Student: The target is Plasmid pRiA4b Orf3-like domain-containing protein, from Streptosporangiaceae.

Target sequence: MDTIHQLKVSLRGVQPVVWRRVHVASTANLWELHCIIQAAMGWENIHLHVFVKDWIEYGDNAKSGYDVTLARLLPKAGARLAYRYDFGDRWDHDIEVEKIHRPAKNVAYPRCSAGGRACPPEDSGGRALSGSAACP

Starting nanobody, numbered sequentially: QVQLQESGGGLVQPGGSLRLSCTASESFSNIIRMGWYRQISGKERELVARISLFIPKEDYSDSVKGRFTITRDNTKNTVYLQMNSLKRGDTAVYYCNAVKFEDGSHIDIWGQGTQVTVSS

The two are predicted to dock like this:
Amino acid sequence: MDTIHQLKVSLRGVQPVVWRRVHVASTANLWELHCIIQAAMGWENIHLHVFVKDWIEYGDNAKSGYDVTLARLLPKAGARLAYRYDFGDRWDHDIEVEKIHRPAKNVAYPRCSAGGRACPPEDSGGRALSGSAACP
Amino acid sequence: QVQLQESGGGLVQPGGSLRLSCTASESFSNIIRMGWYRQISGKERELVARISLFIPKEDYSDSVKGRFTITRDNTKNTVYLQMNSLKRGDTAVYYCNAVKFEDGSHIDIWGQGTQVTVSS
Repeated sequence: MDTIHQLKVSLRGVQPVVWRRVHVASTANLWELHCIIQAAMGWENIHLHVFVKDWIEYGDNAKSGYDVTLARLLPKAGARLAYRYDFGDRWDHDIEVEKIHRPAKNVAYPRCSAGGRACPPEDSGGRALSGSAACP
Repeated sequence: QVQLQESGGGLVQPGGSLRLSCTASESFSNIIRMGWYRQISGKERELVARISLFIPKEDYSDSVKGRFTITRDNTKNTVYLQMNSLKRGDTAVYYCNAVKFEDGSHIDIWGQGTQVTVSS
């Protein structure tokens, strides 16, 4: 039975804080998570990225994110993961597991359910966008 | 290119203290971790302490735990190593290291080294 990671993704160093709540299959790898964050933030995946957990970097010329899942890397609520997109502009994010839950019936995953800072409504669309200067 | 400037080495008696400093020529924003390594005469360079600049995490070798503390000052682009209860076995050249991501690649950057000598 597959589970869902409910993640809060917050843009570091931006006030008021830009954040998104995304729901991602626990079997997703880090490349899939990157693409989900790109969509949730409204970005076009045209820059390099890196994830950092403890002393291990995942991304381009670092350890491959294709071989690690959210279930393995972030096994419980409160687990944290750092993410940088665009090494020139340095959009740094804090990612926290809020909970791990079963999929809801008639709900498509992955989805974005909430967000802060000029975000679209939490309802049917699932994806939150920010109009702030902190988003590319 | 990032350059590292170490300072704070010198001669100290056993039981004494020193504070090493390492200042990066660029802001910490592109540097993901910094640390101190040492080379004891006749031995290979070894990790002493490291600090992540991207997550709140520090790591220490067993030989210095409880005696050394690594800290950072982001406003000065500087990392410090406070060395307390120094022993003769801590005598070494201490090197600052920084790891930078640039164009998707890890780049290790090393300081020139600063001598710490513990002797009575």

Tutor: Every structure and binding effect discussed here is a computational prediction, not a measurement.

Student: What does the first trial, F101N in the binder's CDR3, do?

Tutor: It is predicted to diminish binding. The F101 ring rests against the target's V50, E57 and F87, whereas the variant cannot be placed reliably. A small polar amide probably suits this largely hydrophobic patch poorly. The starting design remains the baseline.

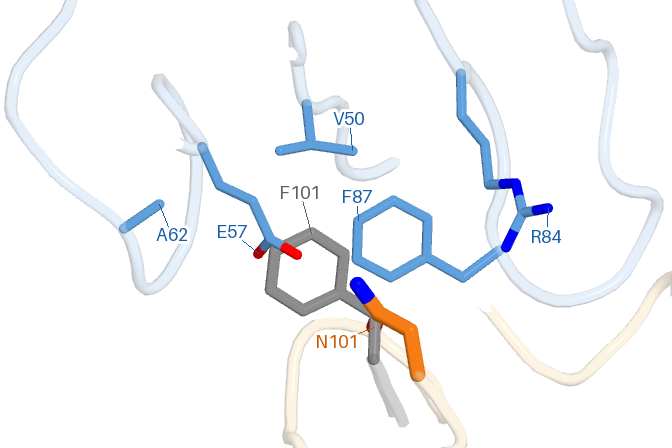
F101N near target V50, E57 and F87, with the old side chain gray, the new one orange and target residues blue. These views use one predicted model apiece and draw its polar contacts as dashes; the discussion ignores those that don't recur across predictions.

Student: What about S29N in CDR1 with R50I in CDR2?

Tutor: Predicted binding diminishes, so neither is kept. S29 hydrogen-bonds through its backbone to target R84 and touches R90, while R50 lies against target W55. The variant has no dependable binding geometry, and the two mutations' effects cannot be separated.

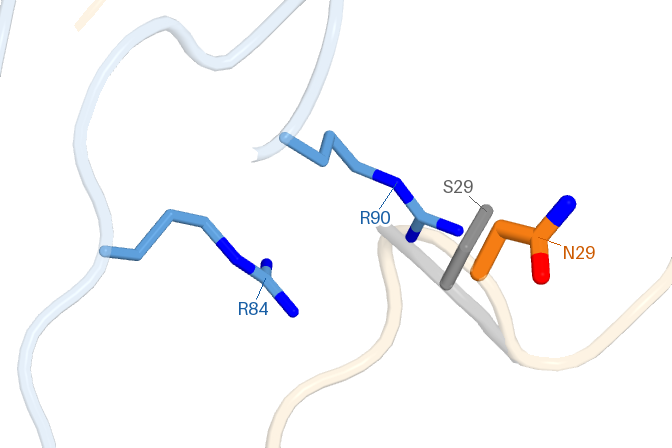
S29N with target R84 and R90.

Student: And F54V, in CDR2?

Tutor: This is predicted to boost binding and becomes the baseline. F54 touches the target's R12, V52, A82, Y83, R84 and D92. Valine keeps just the V52 contact and the backbone hydrogen bond to R12, but the nanobody repositions. Binder L53 replaces S29 in bonding to R84, I55 reaches target V52, and F101 reaches Y58. The compact side chain may let the loop seat better.

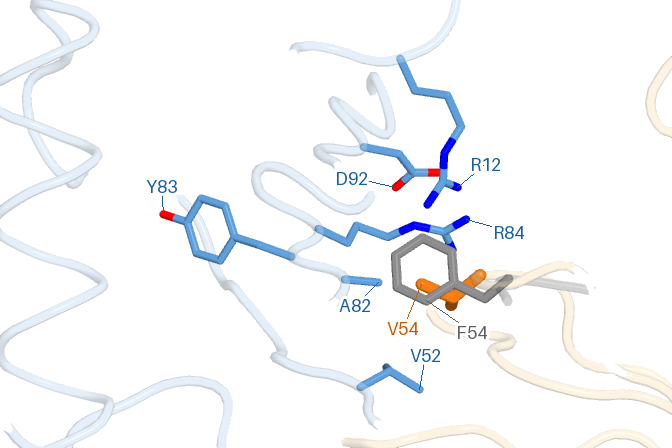
F54V among target R12, V52, A82, R84 and D92.

Student: Next come S52Q in CDR2 and F101L, D103R and H106K in CDR3.

Tutor: Together they boost predicted binding, and all are carried forward. Q52 keeps serine's contact with target W55 and adds hydrogen bonds to E57 and the D54 backbone. L101 stays against target V50 and F87. D103 sits near the like-charged target D60, whereas R103 forms a salt bridge with it. K106 adds a salt bridge to target E57, where histidine offers a hydrogen bond. Better charge matching is plausible, though no mutation is isolated.

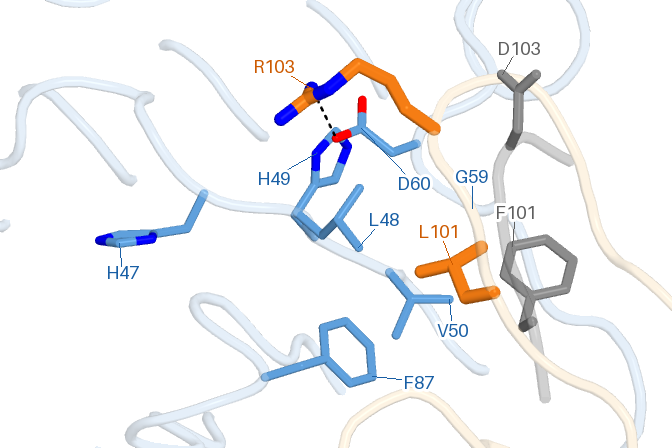
F101L and D103R near target V50, D60 and F87.

Student: What happens with S29N alone?

Tutor: Predicted binding is essentially unchanged, and the baseline stands. Serine and asparagine both lean on target F87, so the amide adds nothing evident. Binder K106 loses some contact with target E57.

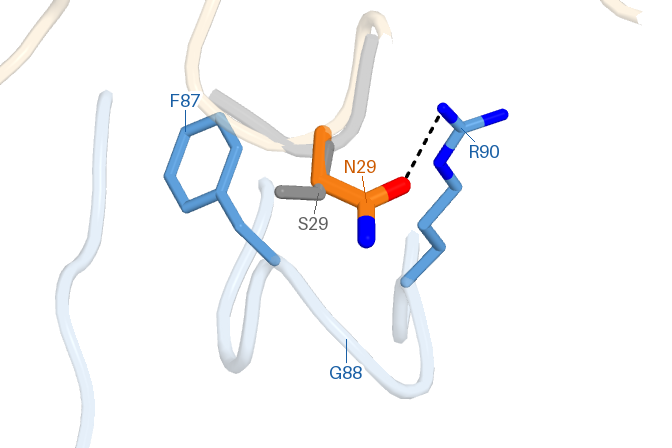
S29N beside target F87, G88 and R90.

Student: Suppose S29N comes with I55T and K57E in CDR2 and S105G in CDR3.

Tutor: The prediction is a boost in binding, giving a new baseline. N29 still meets target F87. Position 55 trades target V52 for A82, and G105 grazes D60 and N61, where serine has no lasting partner. Binder E57 stays against target W55 but gives up lysine's salt bridge to D54, and binder Q52 loses its bond to D54 too. These contacts don't explain the gain, but they suggest D54 is dispensable.

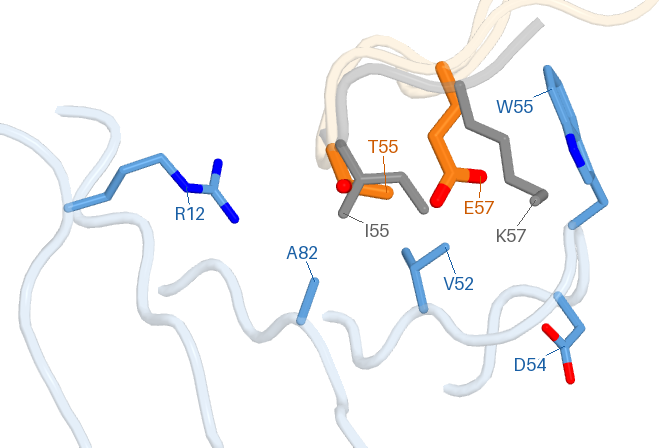
I55T and K57E near target V52, D54, W55 and A82.

Student: How about Q52S, T55I and E57R in CDR2, plus E102S in CDR3?

Tutor: They are predicted to diminish binding sharply and are dropped. R57 forms a salt bridge with target D54, I55 meets V52 and D54, and S102 gains a backbone bond to N61. However, S52 lacks glutamine's contact with target V52 and its hydrogen bond to E57. The binder also loses the I32 contact with F87, the V54 contact with R84 and the R103 salt bridge to D60. Those losses may outweigh the gains.

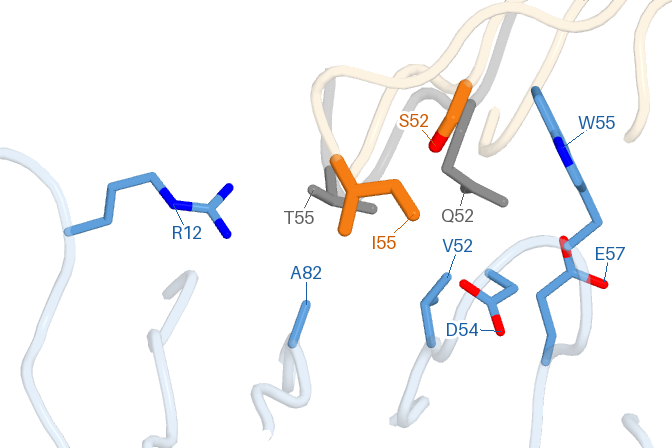
T55I and Q52S near target V52, D54, W55 and E57.

Student: What does R33Y do in CDR1?

Tutor: Predicted binding is greatly diminished, with no trustworthy placement, so R33 stays. Arginine lies against target W55 while forming a salt bridge with target E57. Tyrosine could cover a ring but has no positive charge, which probably matters here.

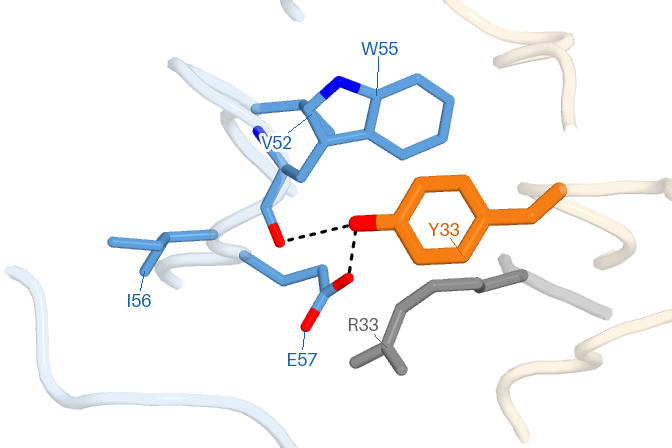
R33Y beside target W55 and E57.

Student: And N30D in CDR1, E57L and D59E in CDR2, and G104Q in CDR3?

Tutor: That set strongly diminishes predicted binding and is left behind. L57 and E59 retain contact with target W55, and L57 adds D54. D30 remains marginal near target F87, while Q104 loses glycine's faint contact with N61. Binder N29 and I31 gain hydrogen bonds to G88 and R84, but R103 loses its salt bridge to D60. The contacts don't readily account for so large a drop.

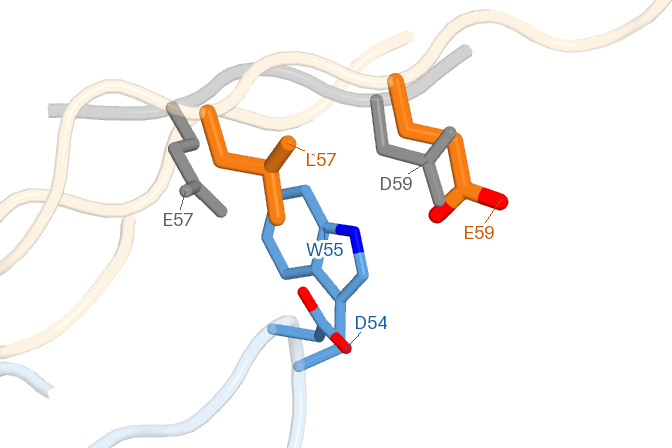
E57L and D59E near target D54 and W55.

Student: What about V54L in CDR2?

Tutor: It is predicted to diminish binding greatly, leaving the nanobody's position uncertain. The baseline keeps V54, which nestles against target V52 and R84 with its backbone bonded to R12. Size alone is no explanation, since the starting design accommodates phenylalanine. Valine's branching next to the backbone may suit the present loop arrangement.

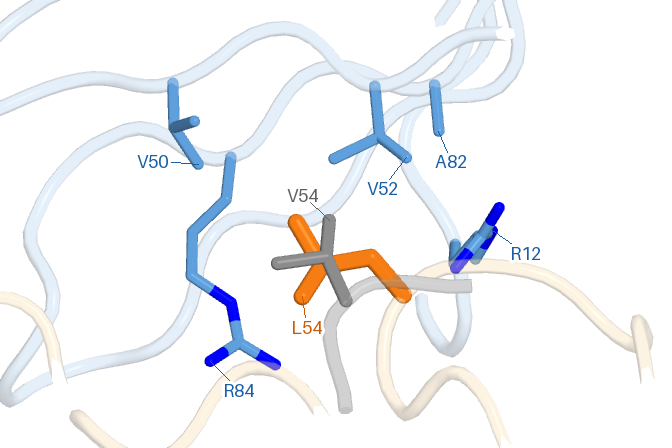
V54L among target R12, V52 and R84.

Student: Now take R33P in CDR1 with R50Y, I51D and D59N in CDR2.

Tutor: Predicted binding diminishes steeply, and the baseline is retained. All four original residues touch target W55, I51 only faintly, and the variant yields no reliable complex. Proline removes the salt bridge to target E57, and aspartate puts charge at a position that usually faces the nanobody's core. Any of these mutations could contribute.

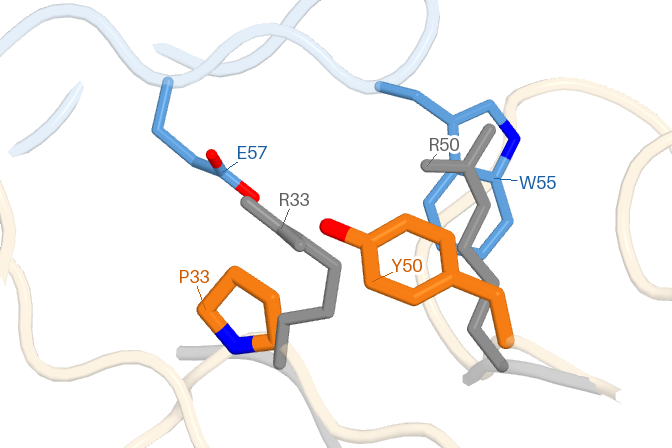
R33P and R50Y near target W55 and E57, with the variant overlaid on the earlier design's pose.

Student: How do I32L in CDR1 and P56D in CDR2 fare?

Tutor: The pair is predicted to boost binding and joins the baseline. Leucine keeps isoleucine's contacts with target E57 and F87, while D56 gives up proline's light touch on R12. Elsewhere, binder N29 now rests against target R90 and hydrogen-bonds to it, although L101 leaves V50 and R103 loses L48 and its D60 salt bridge. A subtle loop adjustment may be responsible, but neither mutation can be credited alone.

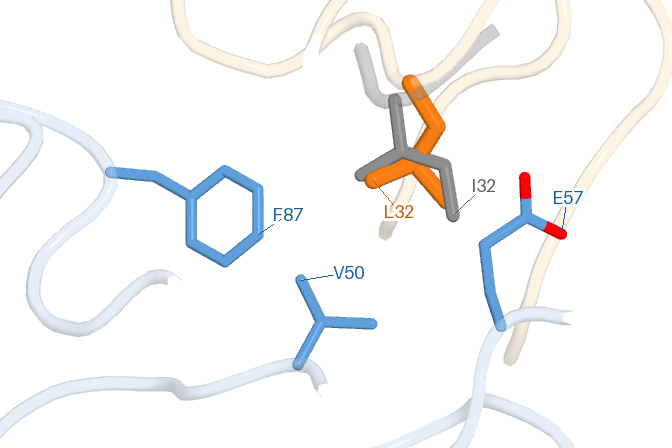
I32L near target V50, E57 and F87.

Student: And E102T, in CDR3?

Tutor: Binding is predicted to stay about level, so E102 remains. Both residues hydrogen-bond to target N61 through the backbone, which probably makes the side chain less important.

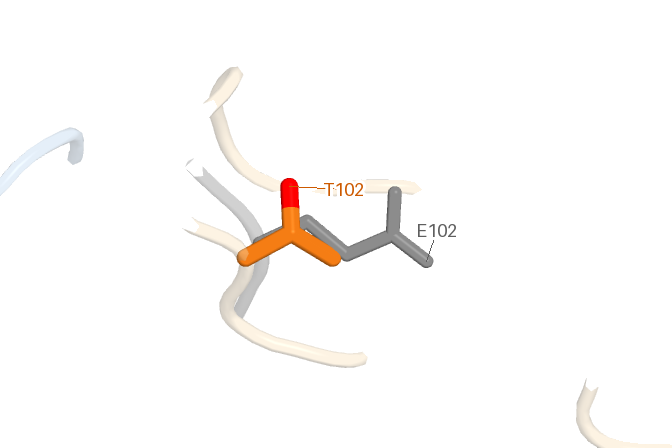
E102T, with no target residue close enough to be drawn.

Student: What of N30Y and R33Y in CDR1, with Q52F and V54Q in CDR2?

Tutor: Predicted binding is heavily diminished, no credible arrangement emerges, and none is adopted. N30 only brushes target F87, but the other mutations remove R33's salt bridge and Q52's hydrogen bond to target E57, and put a polar group by target V52. R33Y is already damaging alone, so this says little about the rest.

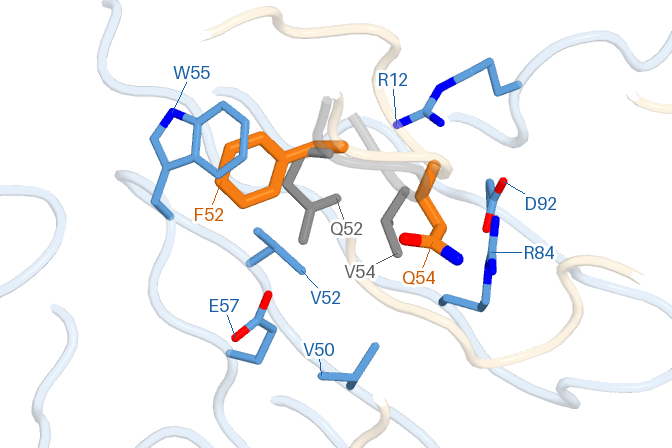
V54Q and Q52F near target R12, V52, W55 and E57, with the variant overlaid on the earlier design's pose.

Student: Consider R33W in CDR1, R50N in CDR2, and L101N and R103K in CDR3.

Tutor: They are predicted to diminish binding severely, and the baseline holds. The complex becomes too uncertain to assign contacts. In the baseline, R33 and R50 meet target W55, L101 meets N61 and F87, and R103's backbone bonds to N61. Losing the charge at 33 and the hydrophobic group at 101 echoes earlier setbacks, without isolating a cause.

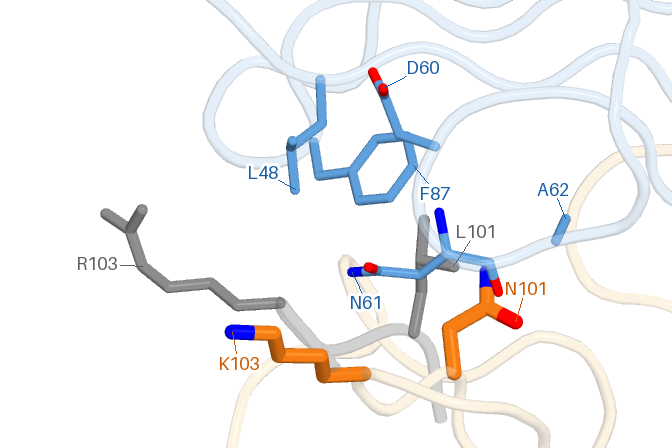
L101N and R103K near target D60, N61 and F87.

Student: What about Q52N and E57R in CDR2, with R103E and G104E in CDR3?

Tutor: Predicted binding diminishes markedly, so they are discarded. The shorter N52 keeps target W55 but loses V52 and the hydrogen bond to E57. R57 only skims W55, E103 loses the backbone bond to N61, and E104, like glycine, finds no stable partner. Binder K106 also lets go of N61 and A62. Added negative charge near target D60 may push CDR3 away.

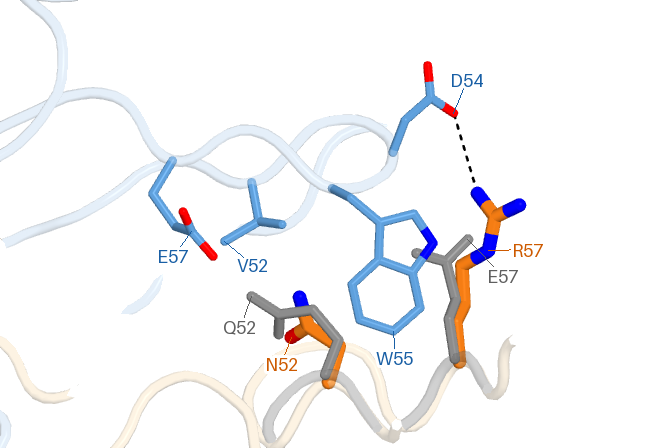
Q52N and E57R near target V52, D54, W55 and E57.

Student: Which design is best overall?

Tutor: The baseline established by I32L and P56D, which is predicted to bind far better than the start. It also carries S29N, S52Q, F54V, I55T, K57E, F101L, D103R, S105G and H106K.

Final sequence: QVQLQESGGGLVQPGGSLRLSCTASESFNNILRMGWYRQISGKERELVARIQLVTDEEDYSDSVKGRFTITRDNTKNTVYLQMNSLKRGDTAVYYCNAVKLERGGKIDIWGQGTQVTVSS

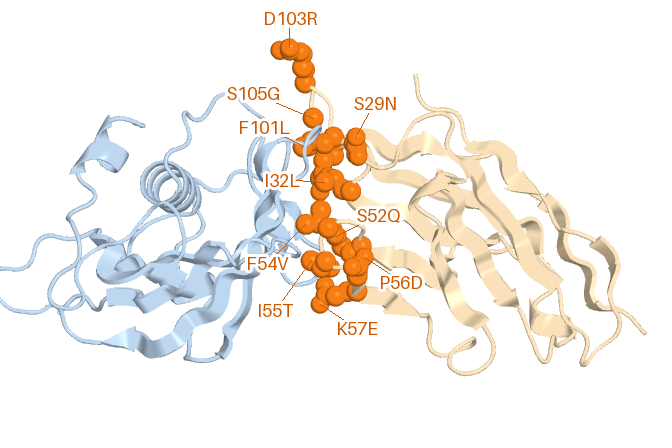
The whole final complex, with the target pale blue, the binder pale orange and side chains that differ from the start as orange spheres.

Student: So what does this target want from a binder?

Tutor: The predictions favor surrounding target W55 and E57. Binder R33 and Q52 engage both, K106 adds a salt bridge to target E57, and binder R50, E57 and D59 line W55. They also favor valine at binder 54, against target V52 and R84, and hydrophobic side chains at 32 and 101, against F87. Binder N29 bonds to R90, while backbone hydrogen bonds tie CDR2 to R12 and R84, and CDR3 to N61.

The clearest things to avoid are tyrosine at 33, leucine at 54 and asparagine at 101. On evidence from combined mutations only, the predictions also disfavor other replacements of R33 or R50, shortening Q52, arginine at 57 and acidic residues at 103. A salt bridge to target D54 or D60 appears optional, since predicted binding improves in trials that lose each.